A minibinder against a Synechococcales cupin

The surface this binder covers on its target, a cupin from Synechococcales, is an exposed strand edge with a mostly hydrophobic patch of sheet beside it, bordered by loops. The 69-residue minibinder pairs its second strand with that edge and lays its helix across the patch. All structures and binding changes here come from a computational model, and none has been measured.

Target sequence: MNRFAIGLLALGTLSGSTSFAHNYEGGITADPITIQNQSTDVLGNPFDYAEGTPSVKPLNVTLWPGEETNWHQHNVPLWVYVTEGSFVVDYGSKGEKTFSKCMSYLEPMNWCHKGINGTKQSKAIIVYMGQVGIEDHTDCKRQ

Starting binder: MLKTREKKDVFEVEDENGEVKEIPVIFSVQYEPDATEEEIEELYRIAIEVPEEFLRLKYPSVRLIYKNV

Predicted complex (target, then binder):
Amino acid sequence: MNRFAIGLLALGTLSGSTSFAHNYEGGITADPITIQNQSTDVLGNPFDYAEGTPSVKPLNVTLWPGEETNWHQHNVPLWVYVTEGSFVVDYGSKGEKTFSKCMSYLEPMNWCHKGINGTKQSKAIIVYMGQVGIEDHTDCKRQ
Amino acid sequence: MLKTREKKDVFEVEDENGEVKEIPVIFSVQYEPDATEEEIEELYRIAIEVPEEFLRLKYPSVRLIYKNV
Repeated sequence: MNRFAIGLLALGTLSGSTSFAHNYEGGITADPITIQNQSTDVLGNPFDYAEGTPSVKPLNVTLWPGEETNWHQHNVPLWVYVTEGSFVVDYGSKGEKTFSKCMSYLEPMNWCHKGINGTKQSKAIIVYMGQVGIEDHTDCKRQ
Repeated sequence: MLKTREKKDVFEVEDENGEVKEIPVIFSVQYEPDATEEEIEELYRIAIEVPEEFLRLKYPSVRLIYKNV
């Protein structure tokens, strides 16, 4: 049963925990997720922060077992950090890439792609580094 | 049924010549109604730190100026 959600990852209903991405075994001390920038997206394009007034939108997303997103593209930069599980992104003619827990990446802009979850739940924190007046993402056709 | 919290703020950046620029920014945090305050605060932290790190590709000094209370 596929869900059509905006963006790469569904805006699913979630009651996830966010602190365990870096928890240790034993005596739990939850460290904040460490942010490292990336100068290129996953297809090798350099970072391109949009002009205009920045509009930053963070959210937690869950991909349920067997879930897939629509084919869509991002009109603004999107940073992703996988907090649980693993999923594949199909970039059409540019191939597929797998992202797993504790990986971060930049999605390409203006290139149609689809997220494909496996048999286990996956979770991510995503940050749209958008701009006022620009839709973060739109549906599109595989190229 | 995601909820949104919006906050307007300013990034202060300083270029290699010591010139200071202010970049107004809007944060729109989306969260489930049952999210804890701790989860929402972590989203805010990430929403600040991610664009800060990317701004540091252009500017040697970047910080958020809290102009709201």

At the outset, binder I26, S28 and Q30 make backbone hydrogen bonds to target P54, V56 and P58, while binder V50 and F54 rest against target W79 and M129. Each variant is built on the running best and compared with it.

We begin with Q30E+E49A+E53D. Binder Q30 pairs with target P58, E49 grazes target I33 and I35, and E53 packs against target I35 and N37. The combination is predicted to be strongly affinity-reducing. E30 gains a salt bridge to target K57 and D53 bonds to the backbone of target I35, but the binder shifts, parting its F54 from target Q38 and its L57 from target F47. Those losses may outweigh the new polar contacts.

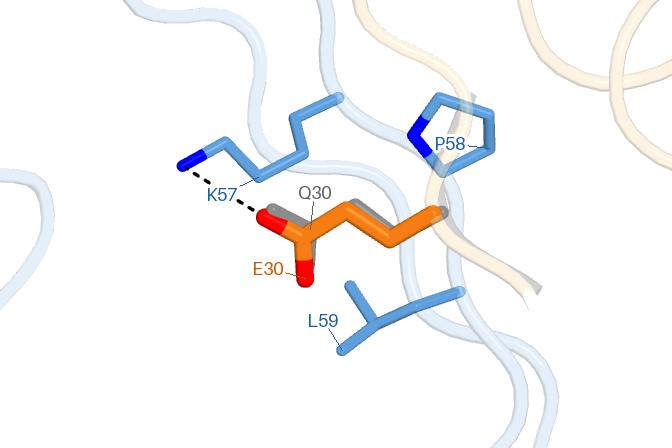
Q30E beside target K57, P58 and L59, with the old side chain gray, the new one orange and target residues blue. The close-ups each come from a single predicted structure, whose polar contacts are dashed; only those that persist from model to model count as bonds in the text.

In I26L+E32I+R45M, binder I26 pairs with target P54 and V56, E32 has no steady partner, and R45 brushes target I33. The modelled interface is plausibly less stable. L26 keeps the backbone bonds and M45 only skims target F4, so the contacts offer little explanation. Leucine's weaker preference for strands might contribute.

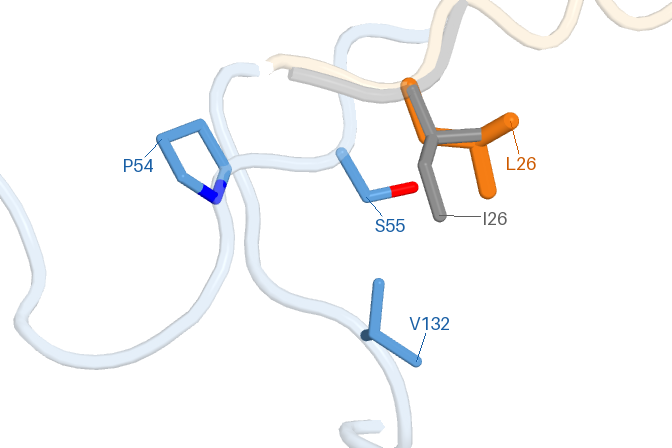
I26L near target P54, S55 and V132, with the old binder overlaid on the new pose.

R45M+I46S changes the same arginine along with binder I46, which packs against target I125. Predicted affinity declines steeply, and no reliable bound arrangement emerges. Serine is small and polar, so it probably leaves a hydrophobic spot uncovered, though R45M may share the cost.

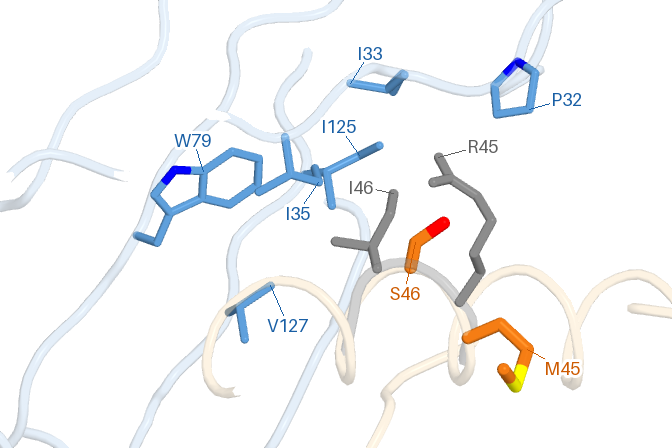
I46S and R45M overlaid on the earlier pose, near target I33, W79 and I125.

I23L+Q30E+E49A alters binder I23, which rests on target P54, and revisits Q30 on the strand and E49 near target I35. Computed binding is improved, and this becomes the running best. L23 lets go of the target, but E30 again bridges to target K57. Binder P51 now meets target Y49, and binder K58 bonds to that tyrosine's backbone and forms a salt bridge with target E51. Charge pairing at separate spots may explain the gain. Since the first variant also carried Q30E+E49A, their effect seems to depend on what accompanies them.

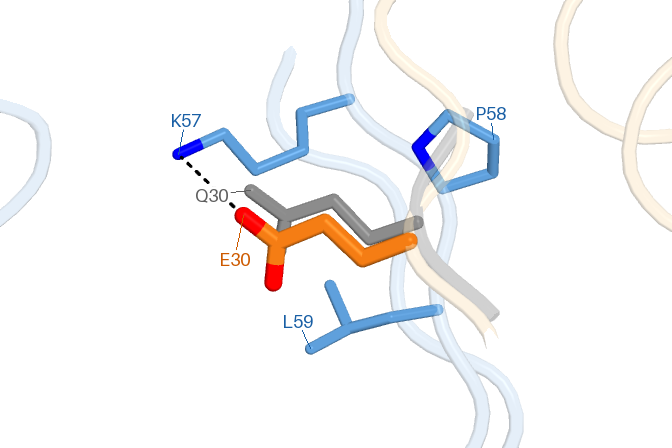
Q30E with target K57, P58 and L59.

Next comes P51L+E53D+I65V. Binder P51 touches target Y49, V56 and M129, E53 contacts target I35 and N37, and I65 has no regular contact. The set pushes predicted binding upward and is carried forward. L51 packs on target Y49 and V56, and D53 moves to target T34. The binder resettles, bringing its I46 onto target W79, F54 onto target I35 and L23 back to target P54, while some contacts with the target's loop are lost. Removing a proline may let the helix sit more comfortably. E53D has now appeared in both a loss and a gain.

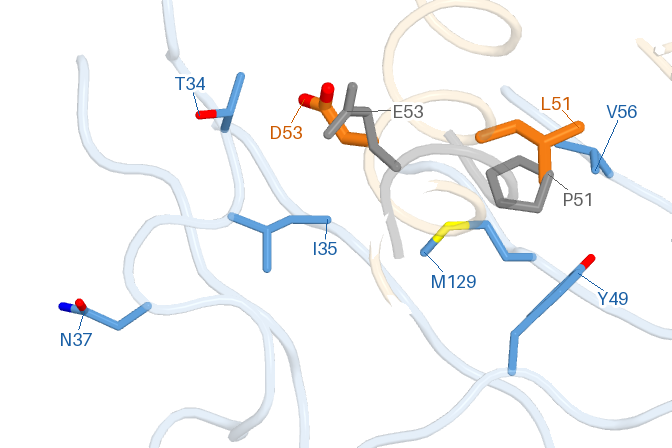
P51L and E53D among target T34, I35, N37, Y49, V56 and M129.

I26Y+E39D+E42D changes strand-pairing binder I26, along with E39, which has no steady partner, and E42, which grazes target I28. The model rates it as sharply affinity-reducing and cannot place the binder with confidence. Aspartate suits helices less well than glutamate, and tyrosine may crowd the strand edge, but these effects cannot be separated.

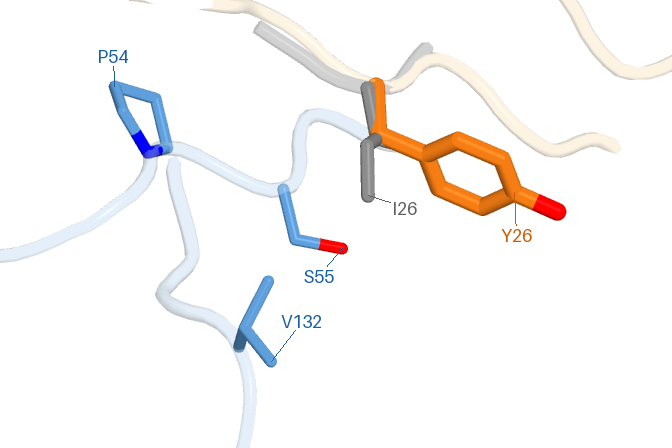
I26Y overlaid on the earlier pose, near target P54, S55 and V132.

K7Y+Y66R changes residues on the binder's first and third strands, neither in steady contact with the target. The predicted interface is plausibly more stable, and both mutations join the running best. The new side chains make no lasting target contact either, so any benefit is presumably indirect, perhaps through the binder's own fold.

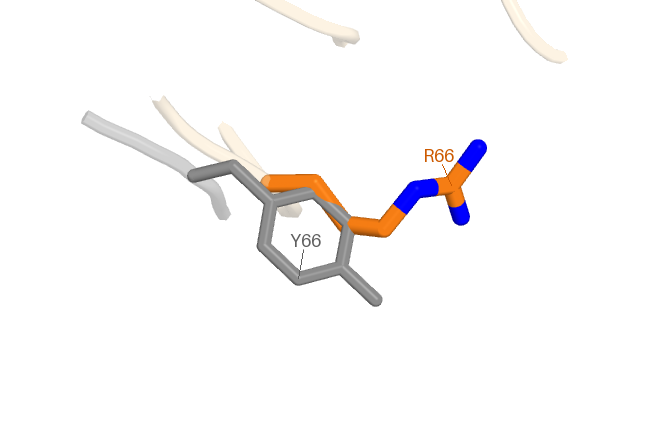
Y66R, with no target residue close enough to draw.

In V50E+E52A+D53E, binder V50 sits on target W79, V127 and M129, E52 has no partner, and D53 now hydrogen-bonds to target T34 and packs on target I35. Computed affinity falls a long way, with no dependable docking. The likeliest cause is the glutamate at 50, since burying a charge against hydrophobic side chains strips its water and offers nothing in return.

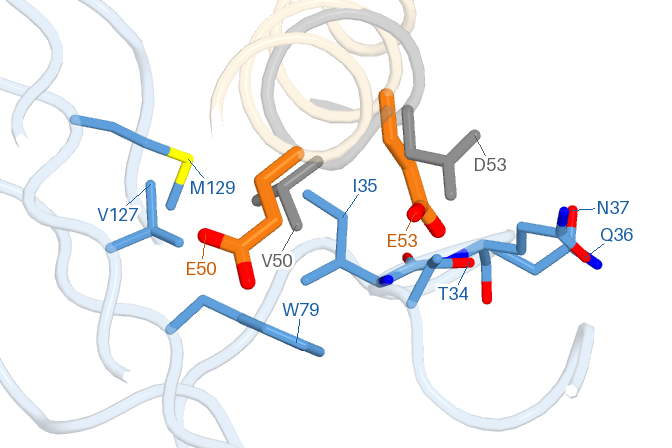
V50E and D53E overlaid on the earlier pose, near target T34, I35, W79, V127 and M129.

A47V+L51I+F54I reworks the helix face. Binder A47 touches target P58, L51 touches target Y49 and V56, and F54 nestles among target I35, F47, D48, Y49, P77 and M129. Predicted binding is badly impaired, and the binder's position becomes uncertain. All the replacements are hydrophobic, so shape is the likely problem: beta-branched side chains fit helices poorly, and isoleucine cannot match a ring's breadth.

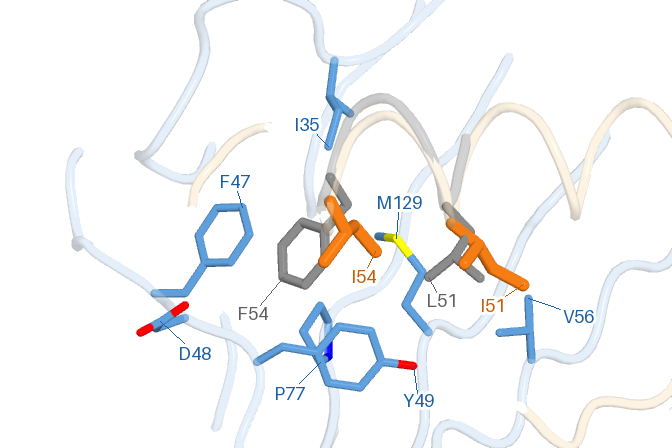
F54I and L51I overlaid on the earlier pose, near target F47, Y49, V56, P77 and M129.

E30D+A47E changes the binder glutamate that bridges to target K57 and the alanine against target P58. This drives modelled binding far downward, leaving no convincing complex. Aspartate may reach the lysine less easily, and glutamate at 47 probably forces bulk and charge into a tight, nonpolar spot.

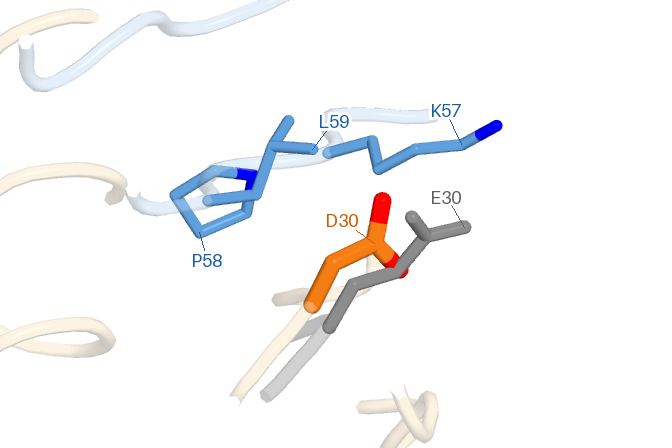
E30D overlaid on the earlier pose, beside target K57, P58 and L59.

In K21R+S28R+F54L, binder K21 has no steady contact, S28 pairs with target V56, and F54 fills its pocket by target F47 and Y49. The prediction is heavily affinity-reducing, with no trustworthy placement. Arginine at 28 could be repelled by nearby target K57, and leucine probably fills less of the pocket.

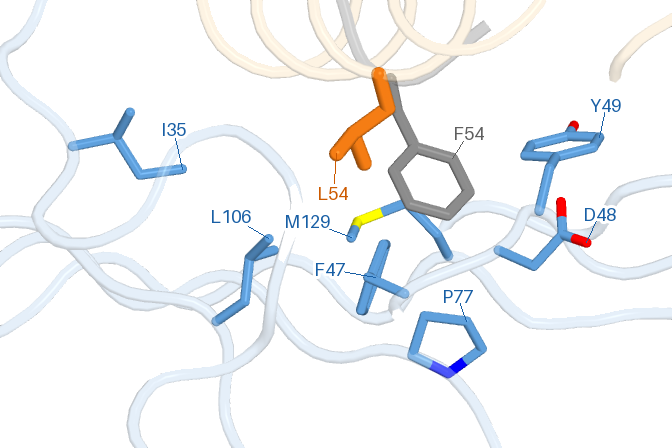
F54L among target I35, F47, Y49, P77 and M129.

V25E+L43I+D53Q alters binder V25 on target P54, L43 on target P58 and L59, and D53 on target T34 and I35. The computed interface is plausibly much less stable. E25 still touches the proline, I43 trades target L59 for N60, and Q53 loses target T34. Binder I26 also drops its backbone bond to target P54, and binder F54 leaves target I35, suggesting that both strand and helix have loosened.

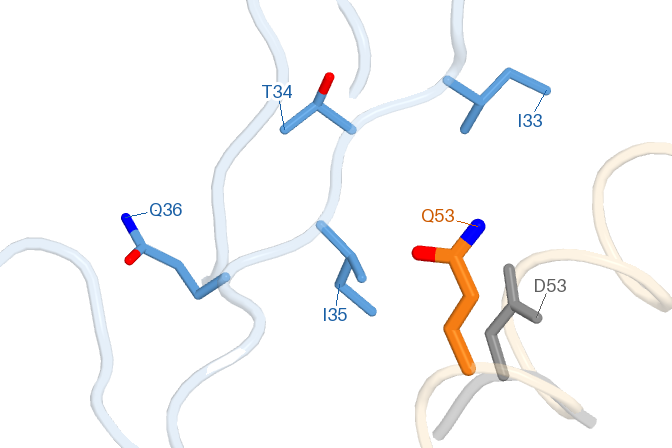
D53Q near target I33, T34, I35 and Q36.

L43H+F54L+L57K changes binder L43 beside target P58 and L59, the pocket-filling F54, and L57 against target Q38 and S39. Predicted affinity declines. H43 hydrogen-bonds to target N60, but L54 no longer reaches target I35 or D48, and K57 of the binder keeps only target Q38. The binder shifts, and its E30 loses the backbone bond to target P58. Thinner packing and frayed strand pairing seem to outweigh the new bond. Still, a complex is modelled here, so F54L need not abolish docking by itself.

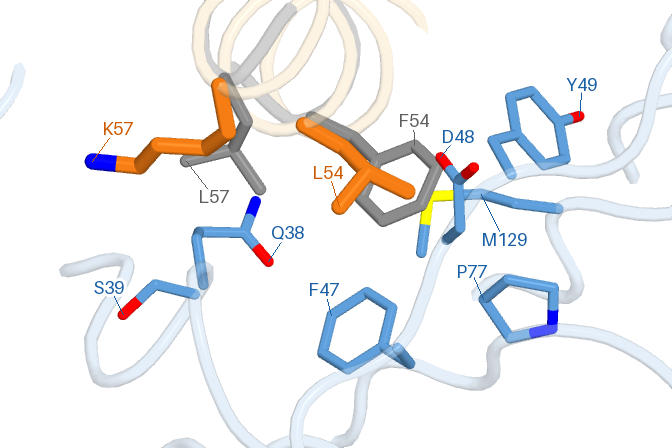
F54L and L57K near target Q38, S39, F47, Y49, P77 and M129.

E30D+V50K+F54M changes the binder's salt bridge to target K57, its valine on target W79 and its ring beside target Y49. Modelled binding is severely impaired, with no credible arrangement. Lysine at 50 likely pays the same burial cost as glutamate, although the shorter acid and the flexible methionine may add to it.

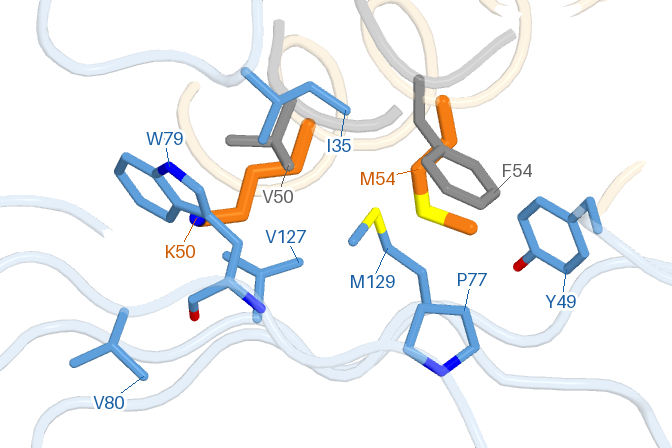
F54M and V50K overlaid on the earlier pose, near target Y49, P77, W79, V127 and M129.

In F27Y+V50H+K58A, binder F27 rests on target V56, V50 covers target W79, V127 and M129, and K58 pairs with target E51. Predicted binding moves sharply downward, and the model cannot settle on a complex. Histidine is again more polar and larger than valine, which may spoil the fit, while alanine cannot keep the salt bridge.

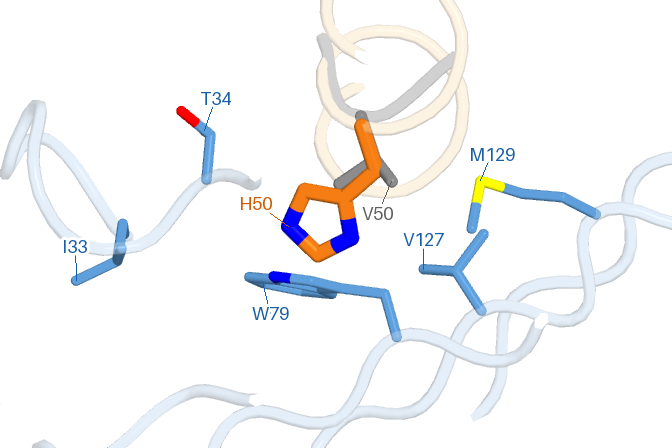
V50H overlaid on the earlier pose, near target W79, V127 and M129.

I26H+L43F replaces binder I26, paired with target P54 and V56, and L43, packed on target P58 and L59. It is computed to be affinity-reducing. H26 keeps the backbone bonds and adds target T53 and V132, while F43 spreads onto target F20, N60 and I125. Yet binder E30 loses its backbone bond to target P58, and binder D53 its packing on target T34. The extra bulk may pry neighbouring contacts apart.

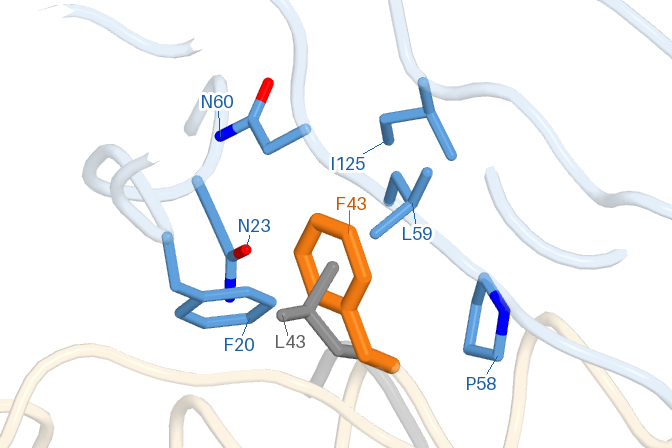
L43F among target F20, P58, L59, N60 and I125.

V25R+V29M changes binder valines that rest on target P54 and P58, respectively. The predicted interface is plausibly far less stable, and no clear docking survives. Compact valines favor strands and suit these prolines, whereas longer, flexible side chains may disturb the pairing.

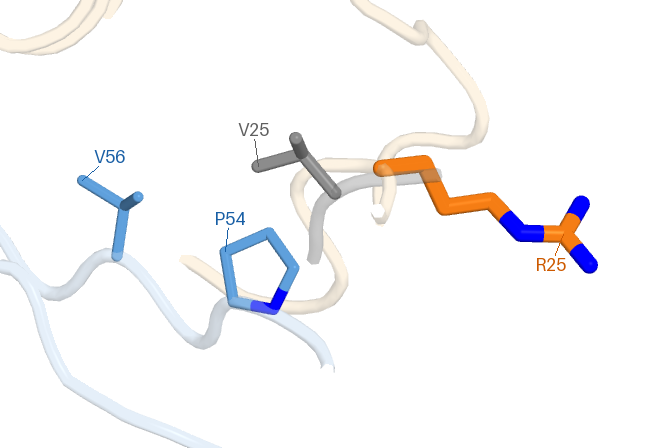
V25R overlaid on the earlier pose, beside target P54 and V56.

The overall best is the design reached with K7Y+Y66R, which also carries I23L+Q30E+E49A and P51L+E53D+I65V. Its interface is confidently modelled, and it is predicted to bind far better than the start.

Final binder: MLKTREYKDVFEVEDENGEVKELPVIFSVEYEPDATEEEIEELYRIAIAVLEDFLRLKYPSVRLVRKNV

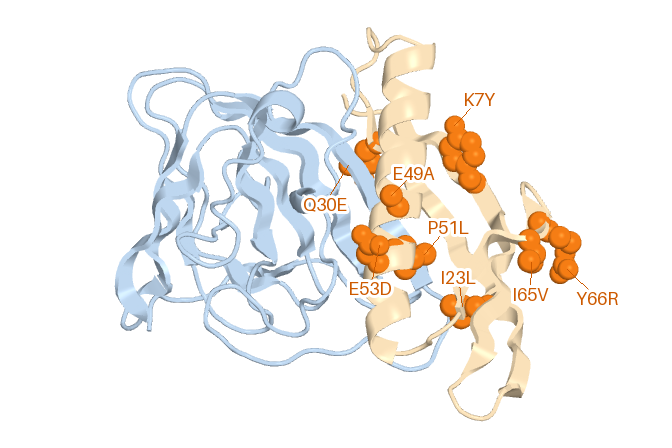
The final complex, with the target pale blue, the binder pale orange and side chains that differ from the start as orange spheres.

For this target, the predictions favor a binder strand whose positions 26, 28 and 30 pair with target P54, V56 and P58, supported by valines at 25 and 29, isoleucine at 26 and phenylalanine at 27. On the binder's helix they favor leucine at 43 and 51, isoleucine at 46, a small alanine at 47, valine at 50 over target W79, V127 and M129, and phenylalanine at 54 in the pocket by target F47 and Y49. Polar partners belong around the rim, with binder E30 at target K57, K58 at target E51, D53 at target T34 and E42 at target Y24.

The predictions disfavor charged or polar side chains at binder 46, 47 and 50, smaller replacements for the ring at 54, and added contacts that come at the expense of strand pairing. Because every variant combines mutations, these preferences are inferences from the pattern, firmest where different substitutions agree, as at 50 and 54.